Antibody changes at the surface of ThiS

The target is the thiamine biosynthesis protein ThiS from Pseudomonadota: MQVLINGEAHALEAPIELAALLQQLGYRGETFAVAHNGGFVARSEYMNTQVESGDSLEIVAPVVGG

The starting binder is an antibody Fv: VH: QVQLVQSGAEVKKPGSSVKVSCKASGGTLRNAAVSWVRQAPGQGLEWMGWIIPRFGITNYAQKFQGRVIITADESSNTAYMELNSLKSEDTAVYYCAKLEYKISLYGGEPDEFIELIWGQGTMVTVSS VL: DIVLTQTPLSLPVSLGDQASISCRSSQSLLDSNGINYLHWYLQKPGQSPKLLIYKASNRFSGVPDRFSGSGSGTDFTLKISRVEAEDLGVYFCSQDDEDGDETFGAGTKLELK

Here is the predicted structure of the unmutated complex.
């Protein structure tokens, strides 16, 4: 399956929780912000948001560490 | 070619405020962060805070909490830093920096892409 | 707050020397994934800072391979294998934490003897 992350295609083996995907990508802590299919996702909703085929994510990190 | 152009030097009296602008040209602040860092004459770098303009999310250094306001106007591609209740110790060059951080997953391994562009700096002098 | 302590504060060199700059953190900068959130910048006279090394050991785009970063946890080192005139200036280490707070070391001035 394919998802678009910050404008680039990413292959996933299966649907994944947003929280788990962010950890796999290396986004840490409380610093970044996420839009899922154009909609802002509150941090409390990361474990309740499924990322599926054809989804688009925009992830903004404010610091060099990611 | 992306550039950050900051507003011109300012001379201020103690107790007043300053608002420094930082305009991106040749690129966009969408999906970027803007940080503000200052440097007093002959001194080191001091982080003040950052903003994620798309979402209006800010973070301020504890030292400046309550005195600094960082804003952005995504439509004009401009970020702002306002420092209130100025003291002589606030005399410094103020820099903005635009960060775009992405993780590219091409080829199955994560590869970091970092774009970090600095403004030219704005001298703010606080004197009575 | 995390405090970064750089040594030395001034490092006189001759061109062609190897240079070594230390940064010590008051708290570990190592995360559970084995990544150290410690970065190095160079500020040349009259210029804005420029990123050299991120996450302890990764060279930023366009940075010559004579620059290398090493260390983990609380102790970090920037090395320049052969100093060139364009390398003179002030080197800062920095860190960012899980809350997005940033701090800088006081700087190390690399200057000619």
């Amino acid at each position: 399956m394919q998802v678009l992350i910050n404008g680039e295609a990413h292959a996933l083996e299966a649907p994944i929780e947003l929280a788990a995907l962010l950890q796999q990508l290396g986004y840490r802590g409380e610093t970044f912000a996420v839009a899922h299919n154009g909609g802002f996702v509150a941090r409390s909703e990361y474990m309740n948001t499924q990322v599926e085929s054809g989804d688009s994510l925009e992830i903004v990190a404010p610091v060099v560490g990611g | 070619q992306v550039q950050l152009v900051q507003s011109g030097a300012e001379v201020k009296k103690p107790g007043s405020s300053v608002k420094v602008s930082c305009k991106a040209s040749g690129g966009t602040l969408r999906n970027a962060a803007v940080s503000w860092v200052r440097q007093a004459p002959g001194q080191g770098l001091e982080w003040m805070g950052w903003i994620i303009p798309r979402f209006g999310i800010t973070n301020y250094a504890q030292k400046f909490q309550g005195r600094v306001i960082i804003t952005a106007d995504e439509s004009s591609n401009t970020a702002y830093m306002e420092l209130n209740s100025l003291k002589s110790e606030d005399t410094a060059v103020y820099y903005c920096a635009k960060l775009e951080y992405k993780i590219s997953l091409y080829g199955g391994e994560p590869d970091e892409f970092i774009e970090l562009i600095w403004g030219q700096g704005t001298m703010v002098t606080v004197s009575s | 707050d995390i405090v970064l302590t750089q040594t030395p504060l001034s490092l006189p060199v001759s061109l062609g020397d190897q240079a070594s700059i230390s940064c010590r953190s008051s708290q570990s900068l190592l995360d559970s994934n084995g990544i150290n959130y410690l970065h190095w910048y160079l500020q040349k006279p009259g210029q804005s800072p420029k990123l050299l090394i991120y996450k302890a050991s990764n060279r930023f785009s366009g940075v010559p391979d004579r620059f290398s970063g090493s260390g983990s946890g609380t102790d970090f080192t920037l090395k320049i294998s052969r100093v060139e005139a364009e390398d003179l200036g002030v080197y800062f280490c920095s860190q960012d934490d899980e809350d997005g707070d940033e701090t800088f070391g006081a700087g190390t001035k690399l200057e000619l003897k």

Binder residues carry H: for the heavy chain or L: for the light, and target residues have no prefix. Numbering is sequential along each chain. All structures and binding outcomes here come from computation, not measurement.

The site centers on the target's tail, Pro62 to Gly66, which lies between the antibody chains. CDR-H2 covers a hydrophobic patch of Ala33, Ala35, Phe40 and Val60 beside Glu58. CDR-H3 reaches His10, Leu25 and Tyr27, while CDR-L3 meets Arg28 and Glu30.

Is the H:p.Tyr101Glu variant predicted to retain less affinity than the running best, the starting design? Yes, far less. The CDR-H3 tyrosine packs against Tyr27, Ala61 and Val64 to Gly66. Glutamate hydrogen-bonds to Asn6 and the tail backbone but gives up most of that packing, and H:Lys102 leaves Asn6. A short, charged side chain probably cannot replace the ring's coverage.

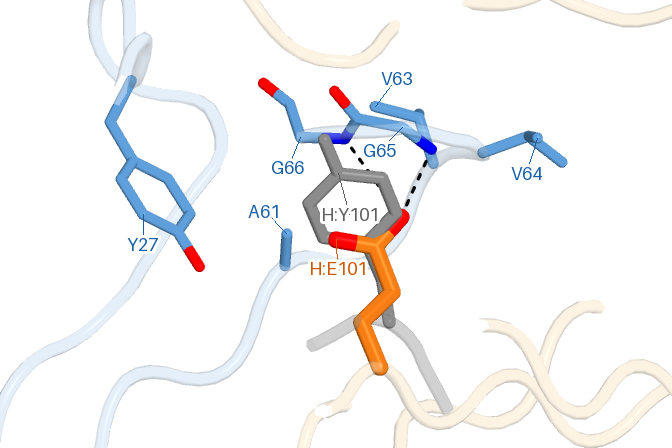
H:p.Tyr101Glu near Tyr27, Ala61 and Val63 to Gly66, with the old side chain gray, the new one orange and target residues blue. Only one of the repeated predictions is pictured each time, with dashes for its possible hydrogen bonds; only those that persist from model to model count as bonds in the text.

Would swapping the running best for H:p.Leu99Tyr/H:p.Leu105Gly/L:p.Asp96Tyr improve predicted binding? No, it is a large setback. The variant has no reliable modelled pose. Originally, H:Leu99 packs against Pro62 to Val64, H:Leu105 covers His10 and Leu25, and L:Asp96 forms a salt bridge with Arg28. Added bulk, a missing side chain and a lost charge could each contribute.

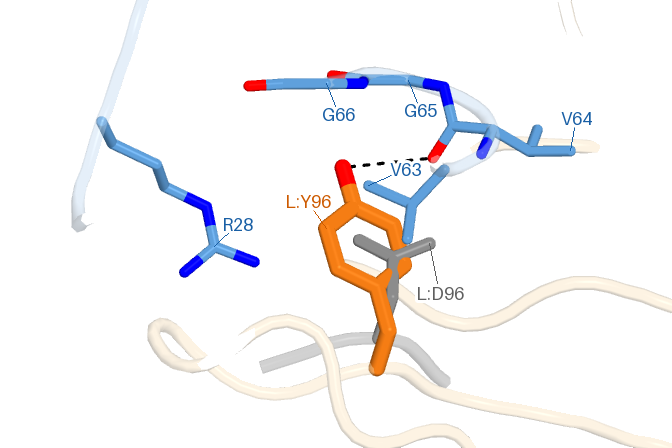
L:p.Asp96Tyr with Arg28 and Val63 to Gly66.

Does H:p.Phe55Lys/H:p.Leu99Val/H:p.Leu105His weaken or strengthen the modelled grip? It weakens it greatly, again leaving no trustworthy pose. H:Phe55 normally lies on Ala33, Ala35 and Phe40, a greasy surface unlikely to welcome lysine. The other changes shorten one leucine and make another polar, so the cause cannot be singled out.

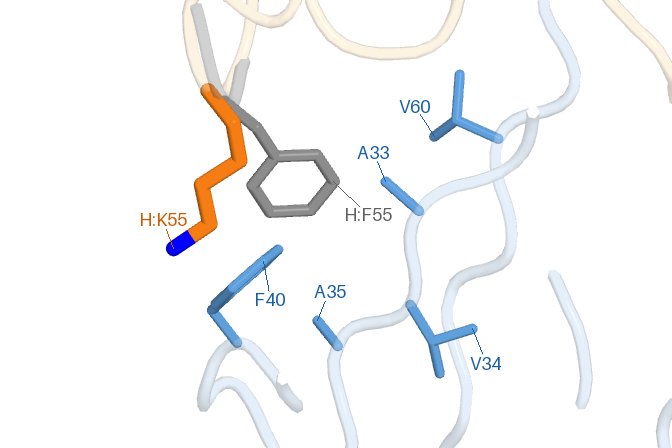
H:p.Phe55Lys, laid onto the earlier design's pose, with Ala33 to Ala35, Phe40 and Val60.

Is H:p.Leu99Tyr alone predicted to be beneficial, detrimental or neutral? Detrimental. Tyrosine keeps leucine's contacts, adds Ala61 and hydrogen-bonds to the backbone of Val63 and Val64, while H:Ile57 gains Phe40. These gains do not explain the decline, though burying a large polar ring may be costly. The milder loss suggests that its earlier companions added harm.

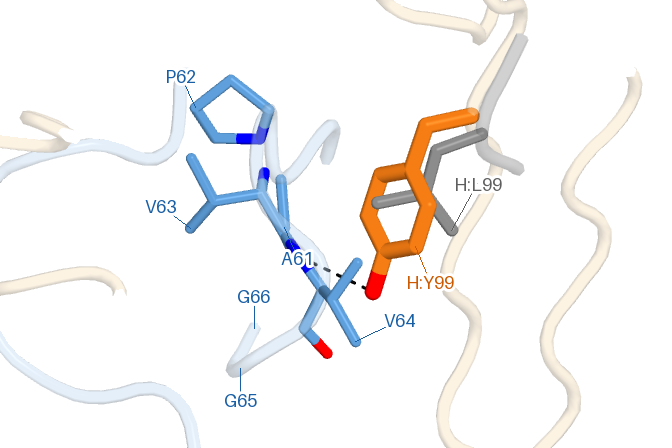
H:p.Leu99Tyr with Ala61 to Gly66.

Should H:p.Leu99Ile/H:p.Ser104Thr/L:p.Asp96Arg be considered a predicted downgrade? Yes, a severe one, with no dependable pose. H:Ser104 only grazes Glu8, and isoleucine reshapes the side chain beneath the tail. Arginine puts a positive charge where aspartate pairs with Arg28, making repulsion a plausible but unisolated cause.

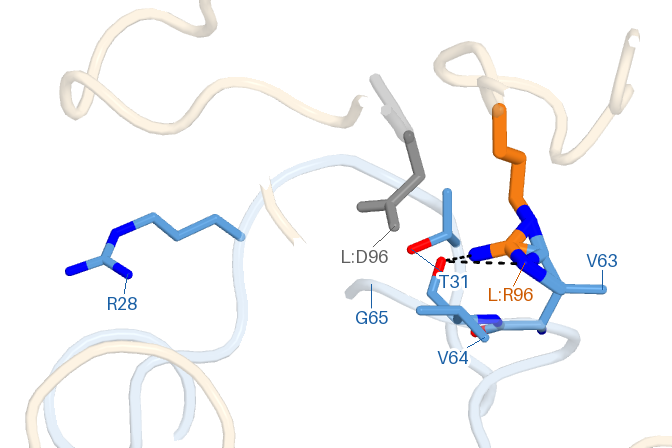
L:p.Asp96Arg with Arg28, Thr31 and Val63 to Gly65.

Is the L:p.Asp99Glu variant expected to retain less affinity than the running best? No, it holds more and becomes the running best. This CDR-L3 side chain grows longer and keeps its charge, but only brushes Thr31 before and after. The contacts leave the gain unexplained.

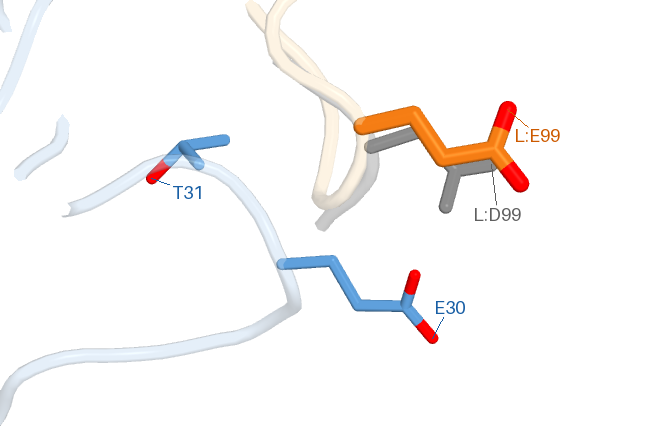
L:p.Asp99Glu with Glu30 and Thr31.

Would adopting H:p.Asn31His/H:p.Tyr101Arg/H:p.Leu105Ile improve predicted binding? Yes, and all three changes carry forward. In CDR-H1, histidine packs against Asn6 and Glu58, where asparagine now makes little contact. Arginine stays on Tyr27 and hydrogen-bonds to the Leu25 backbone, and isoleucine still covers His10 and Leu25. The backbone hydrogen bond to His10 passes from H:Leu105 to H:Ile103, while H:Phe55 gains Val34 and H:Pro110 gains Leu25.

Unlike glutamate, arginine may be long enough to lie along Tyr27 while donating a hydrogen bond, although the credit belongs to the group.

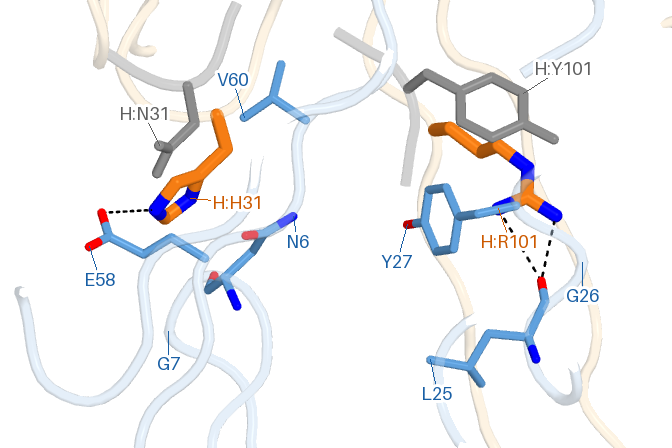
H:p.Tyr101Arg/H:p.Asn31His with Asn6, Leu25 to Tyr27, Glu58 and Val60.

Does H:p.Ala33Gly/H:p.Pro110Thr/L:p.Ser32Asp/L:p.Asp101Arg weaken or strengthen the modelled grip? It strengthens it, and all four join the running best. Glycine gives up most of alanine's contact with Pro62, threonine stays on Leu25, and neither light-chain position touches the target consistently. Elsewhere, H:Ile52 gains Phe32, H:Ile57 gains Phe40 and H:Arg101 hydrogen-bonds to Tyr27, while H:Ile103 leaves Leu25 and Tyr27. Removing the alanine methyl may let CDR-H2 settle closer, but that change is not tested alone.

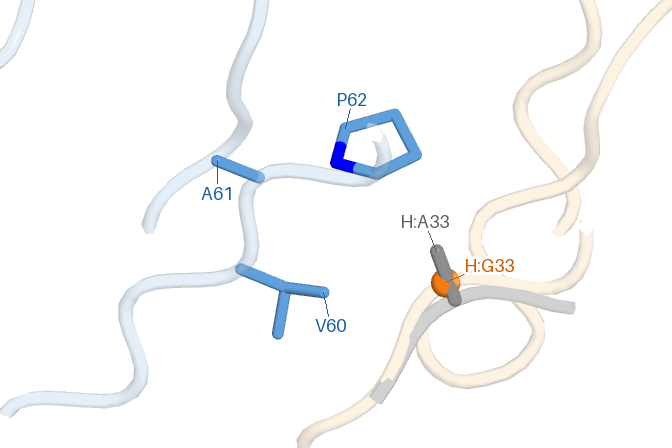
H:p.Ala33Gly with Val60 to Pro62.

Is H:p.Ile52Pro predicted to be beneficial, detrimental or neutral? Neutral, so isoleucine stays. Proline loses Phe32 but keeps Val60 and Pro62. Neighbors may compensate: H:Trp50 reaches Val63, H:Phe55 reaches Glu58 and H:Arg54 hydrogen-bonds to the Gly38 backbone.

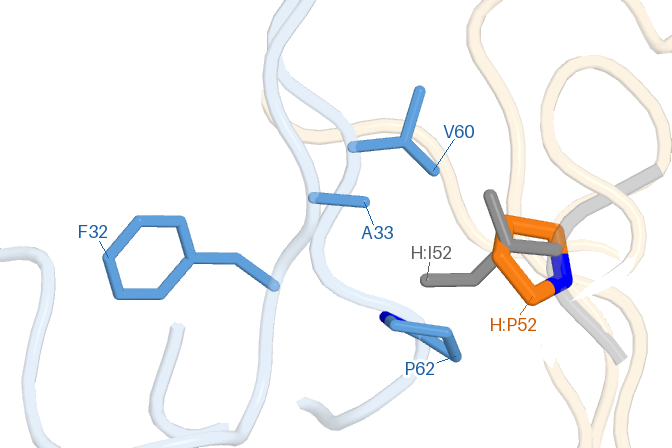
H:p.Ile52Pro with Phe32, Ala33, Val60 and Pro62.

Is H:p.Gly33Lys/H:p.Ile105Phe/L:p.Tyr54Phe a predicted downgrade from the running best? Yes, a large one. Lysine packs on Pro62 and hydrogen-bonds to its backbone, H:Phe105 adds Leu12, and the framework residue L:Phe54 remains on Val64. However, H:Ile52 leaves Phe32, H:Ile57 leaves Phe40 and L:Tyr37 leaves Arg28. A long side chain replacing glycine may wedge the partners apart despite the new contacts, though the other changes could share responsibility.

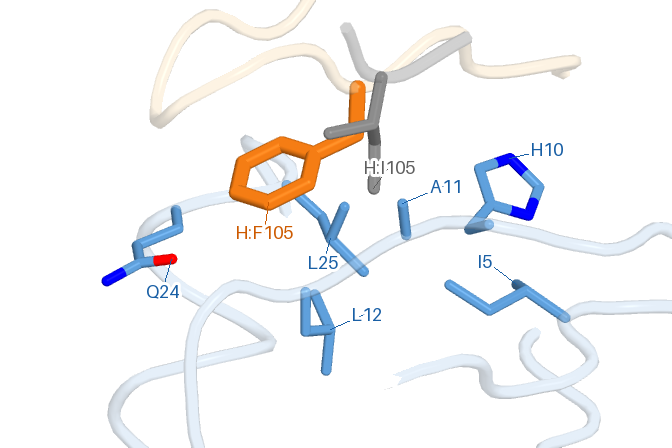
H:p.Ile105Phe with Ile5, His10, Leu12 and Leu25.

Is H:p.Phe55Tyr/H:p.Leu99Glu/L:p.Tyr37Leu/L:p.Asp96Thr expected to retain less affinity than the running best? Yes, much less. H:Tyr55 keeps only Ala35 of the hydrophobic patch. H:Glu99 hydrogen-bonds to the tail backbone but sets a charge against Val63 and Val64. L:Leu37 loses the tyrosine's hold on Arg28 and Gly65, and L:Thr96 keeps only Val63. The salt bridge from H:Arg30 to Glu58 also disappears. The damage is too widespread to assign to one change.

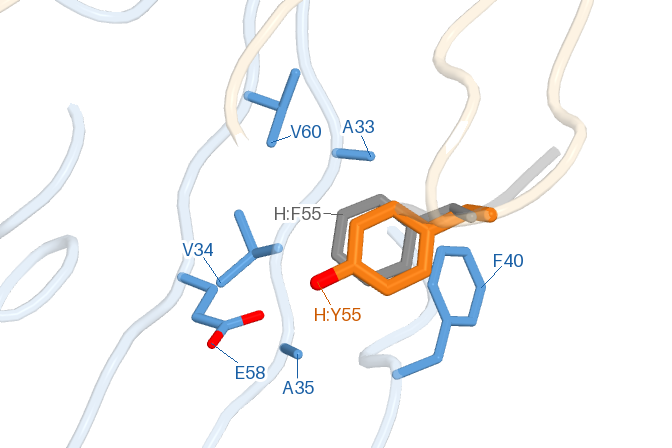
H:p.Phe55Tyr with Ala33 to Ala35, Phe40, Glu58 and Val60.

Would switching to H:p.Arg30His improve predicted binding? No, it is a setback. The CDR-H1 arginine forms a salt bridge with Glu58, whereas the shorter, mostly uncharged histidine just skims Glu58 and Val60. H:His31 also leaves Asn6, though H:Ile103 regains Tyr27. Reach and positive charge appear to matter here.

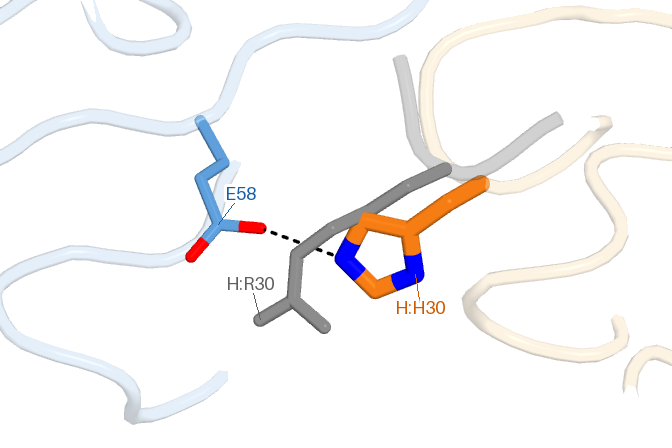
H:p.Arg30His with Glu58.

Does L:p.Asp96Glu weaken or strengthen the modelled grip? Neither, it is essentially unchanged, and aspartate stays. Glutamate loses the Arg28 salt bridge but preserves the backbone hydrogen bond to Arg28, the packing on Val63 and the bond to the Gly65 backbone. L:Glu99 also comes near the like-charged Glu30. The salt bridge itself seems dispensable when the acid and its other contacts remain.

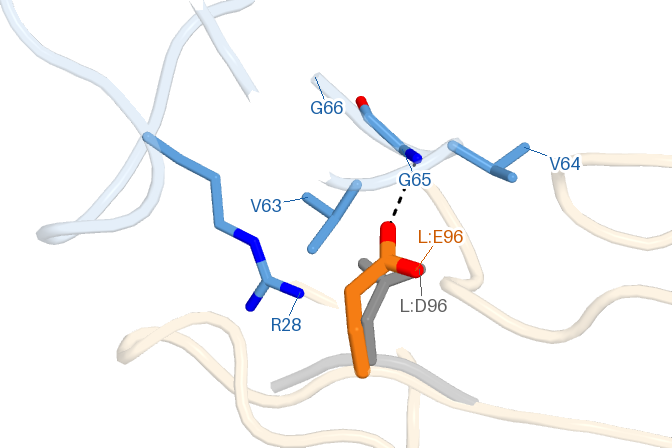
L:p.Asp96Glu with Arg28 and Val63 to Gly66.

Is H:p.Thr110Ile predicted to be beneficial, detrimental or neutral? Neutral, and threonine is kept. Isoleucine maintains the Leu25 contact and adds Gln24. Extra hydrophobic surface apparently earns little at this edge of CDR-H3.

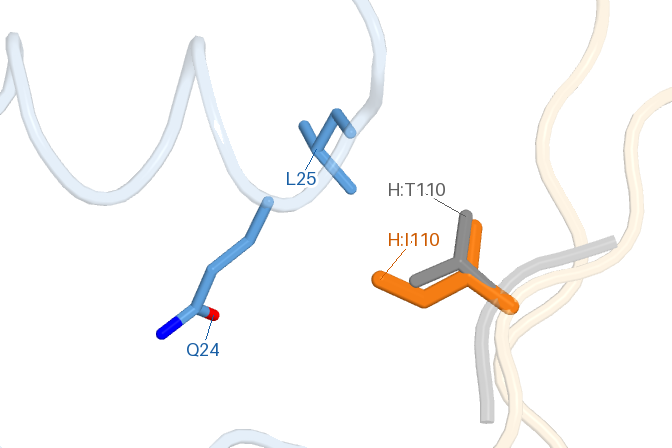
H:p.Thr110Ile with Gln24 and Leu25.

Should H:p.Gly33Arg/H:p.Ser104Thr/L:p.Tyr54Gln be considered a predicted downgrade? Yes, a steep one. Arginine packs on Pro62 and bonds to its backbone, threonine grazes His10 as serine does, and glutamine trades packing on Val64 for a hydrogen bond to its backbone. L:Asp96 loses its backbone bond to Arg28. As in the H:Lys33 candidate, CDR-H2 lets go of Phe32 and Phe40, which suggests crowding without isolating it.

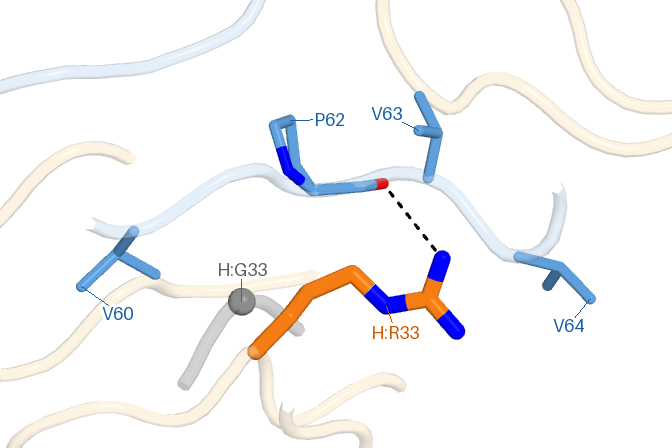
H:p.Gly33Arg with Val60 and Pro62 to Val64.

The best design overall carries H:p.Asn31His/H:p.Ala33Gly/H:p.Tyr101Arg/H:p.Leu105Ile/H:p.Pro110Thr/L:p.Ser32Asp/L:p.Asp99Glu/L:p.Asp101Arg. It has a confidently modelled interface and is predicted to bind far better than the start.

Its sequence is: VH: QVQLVQSGAEVKKPGSSVKVSCKASGGTLRHAGVSWVRQAPGQGLEWMGWIIPRFGITNYAQKFQGRVIITADESSNTAYMELNSLKSEDTAVYYCAKLERKISIYGGETDEFIELIWGQGTMVTVSS VL: DIVLTQTPLSLPVSLGDQASISCRSSQSLLDDNGINYLHWYLQKPGQSPKLLIYKASNRFSGVPDRFSGSGSGTDFTLKISRVEAEDLGVYFCSQDDEEGRETFGAGTKLELK

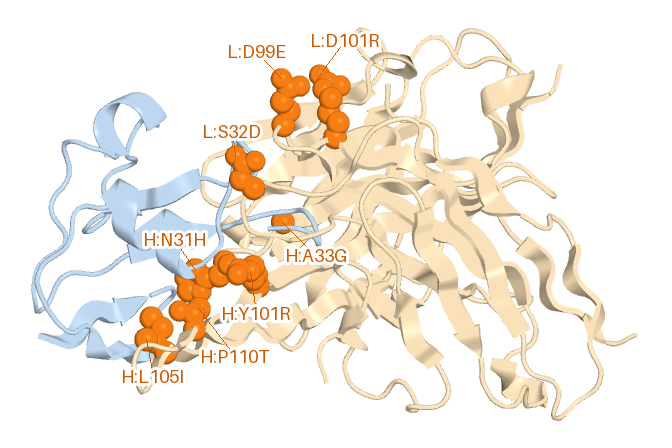
The whole final complex, with the target pale blue, the binder pale orange and side chains that differ from the start as orange spheres.

The predictions favor a largely hydrophobic cradle for Pro62 to Val64, built from H:Trp50, H:Leu99 and L:Tyr54, with room left by H:Gly33. They favor H:Phe55 on the patch around Ala35 and Phe40, and an aliphatic side chain at H:105 against His10 and Leu25. Around this core, they favor H:Arg30 facing Glu58, H:Arg101 along Tyr27, and an acid at L:96 with L:Tyr37 near Arg28. Glutamate at L:99 helps for unclear reasons, while H:52 tolerates proline and H:110 isoleucine.

Single changes argue against tyrosine at H:99, glutamate at H:101 and histidine at H:30. Grouped changes caution, less directly, against long side chains at H:33, polar replacements at H:55 and removing the acid at L:96. New hydrogen bonds to the tail backbone repeatedly accompany weaker predicted binding, so they are a poor reason to disturb the existing packing.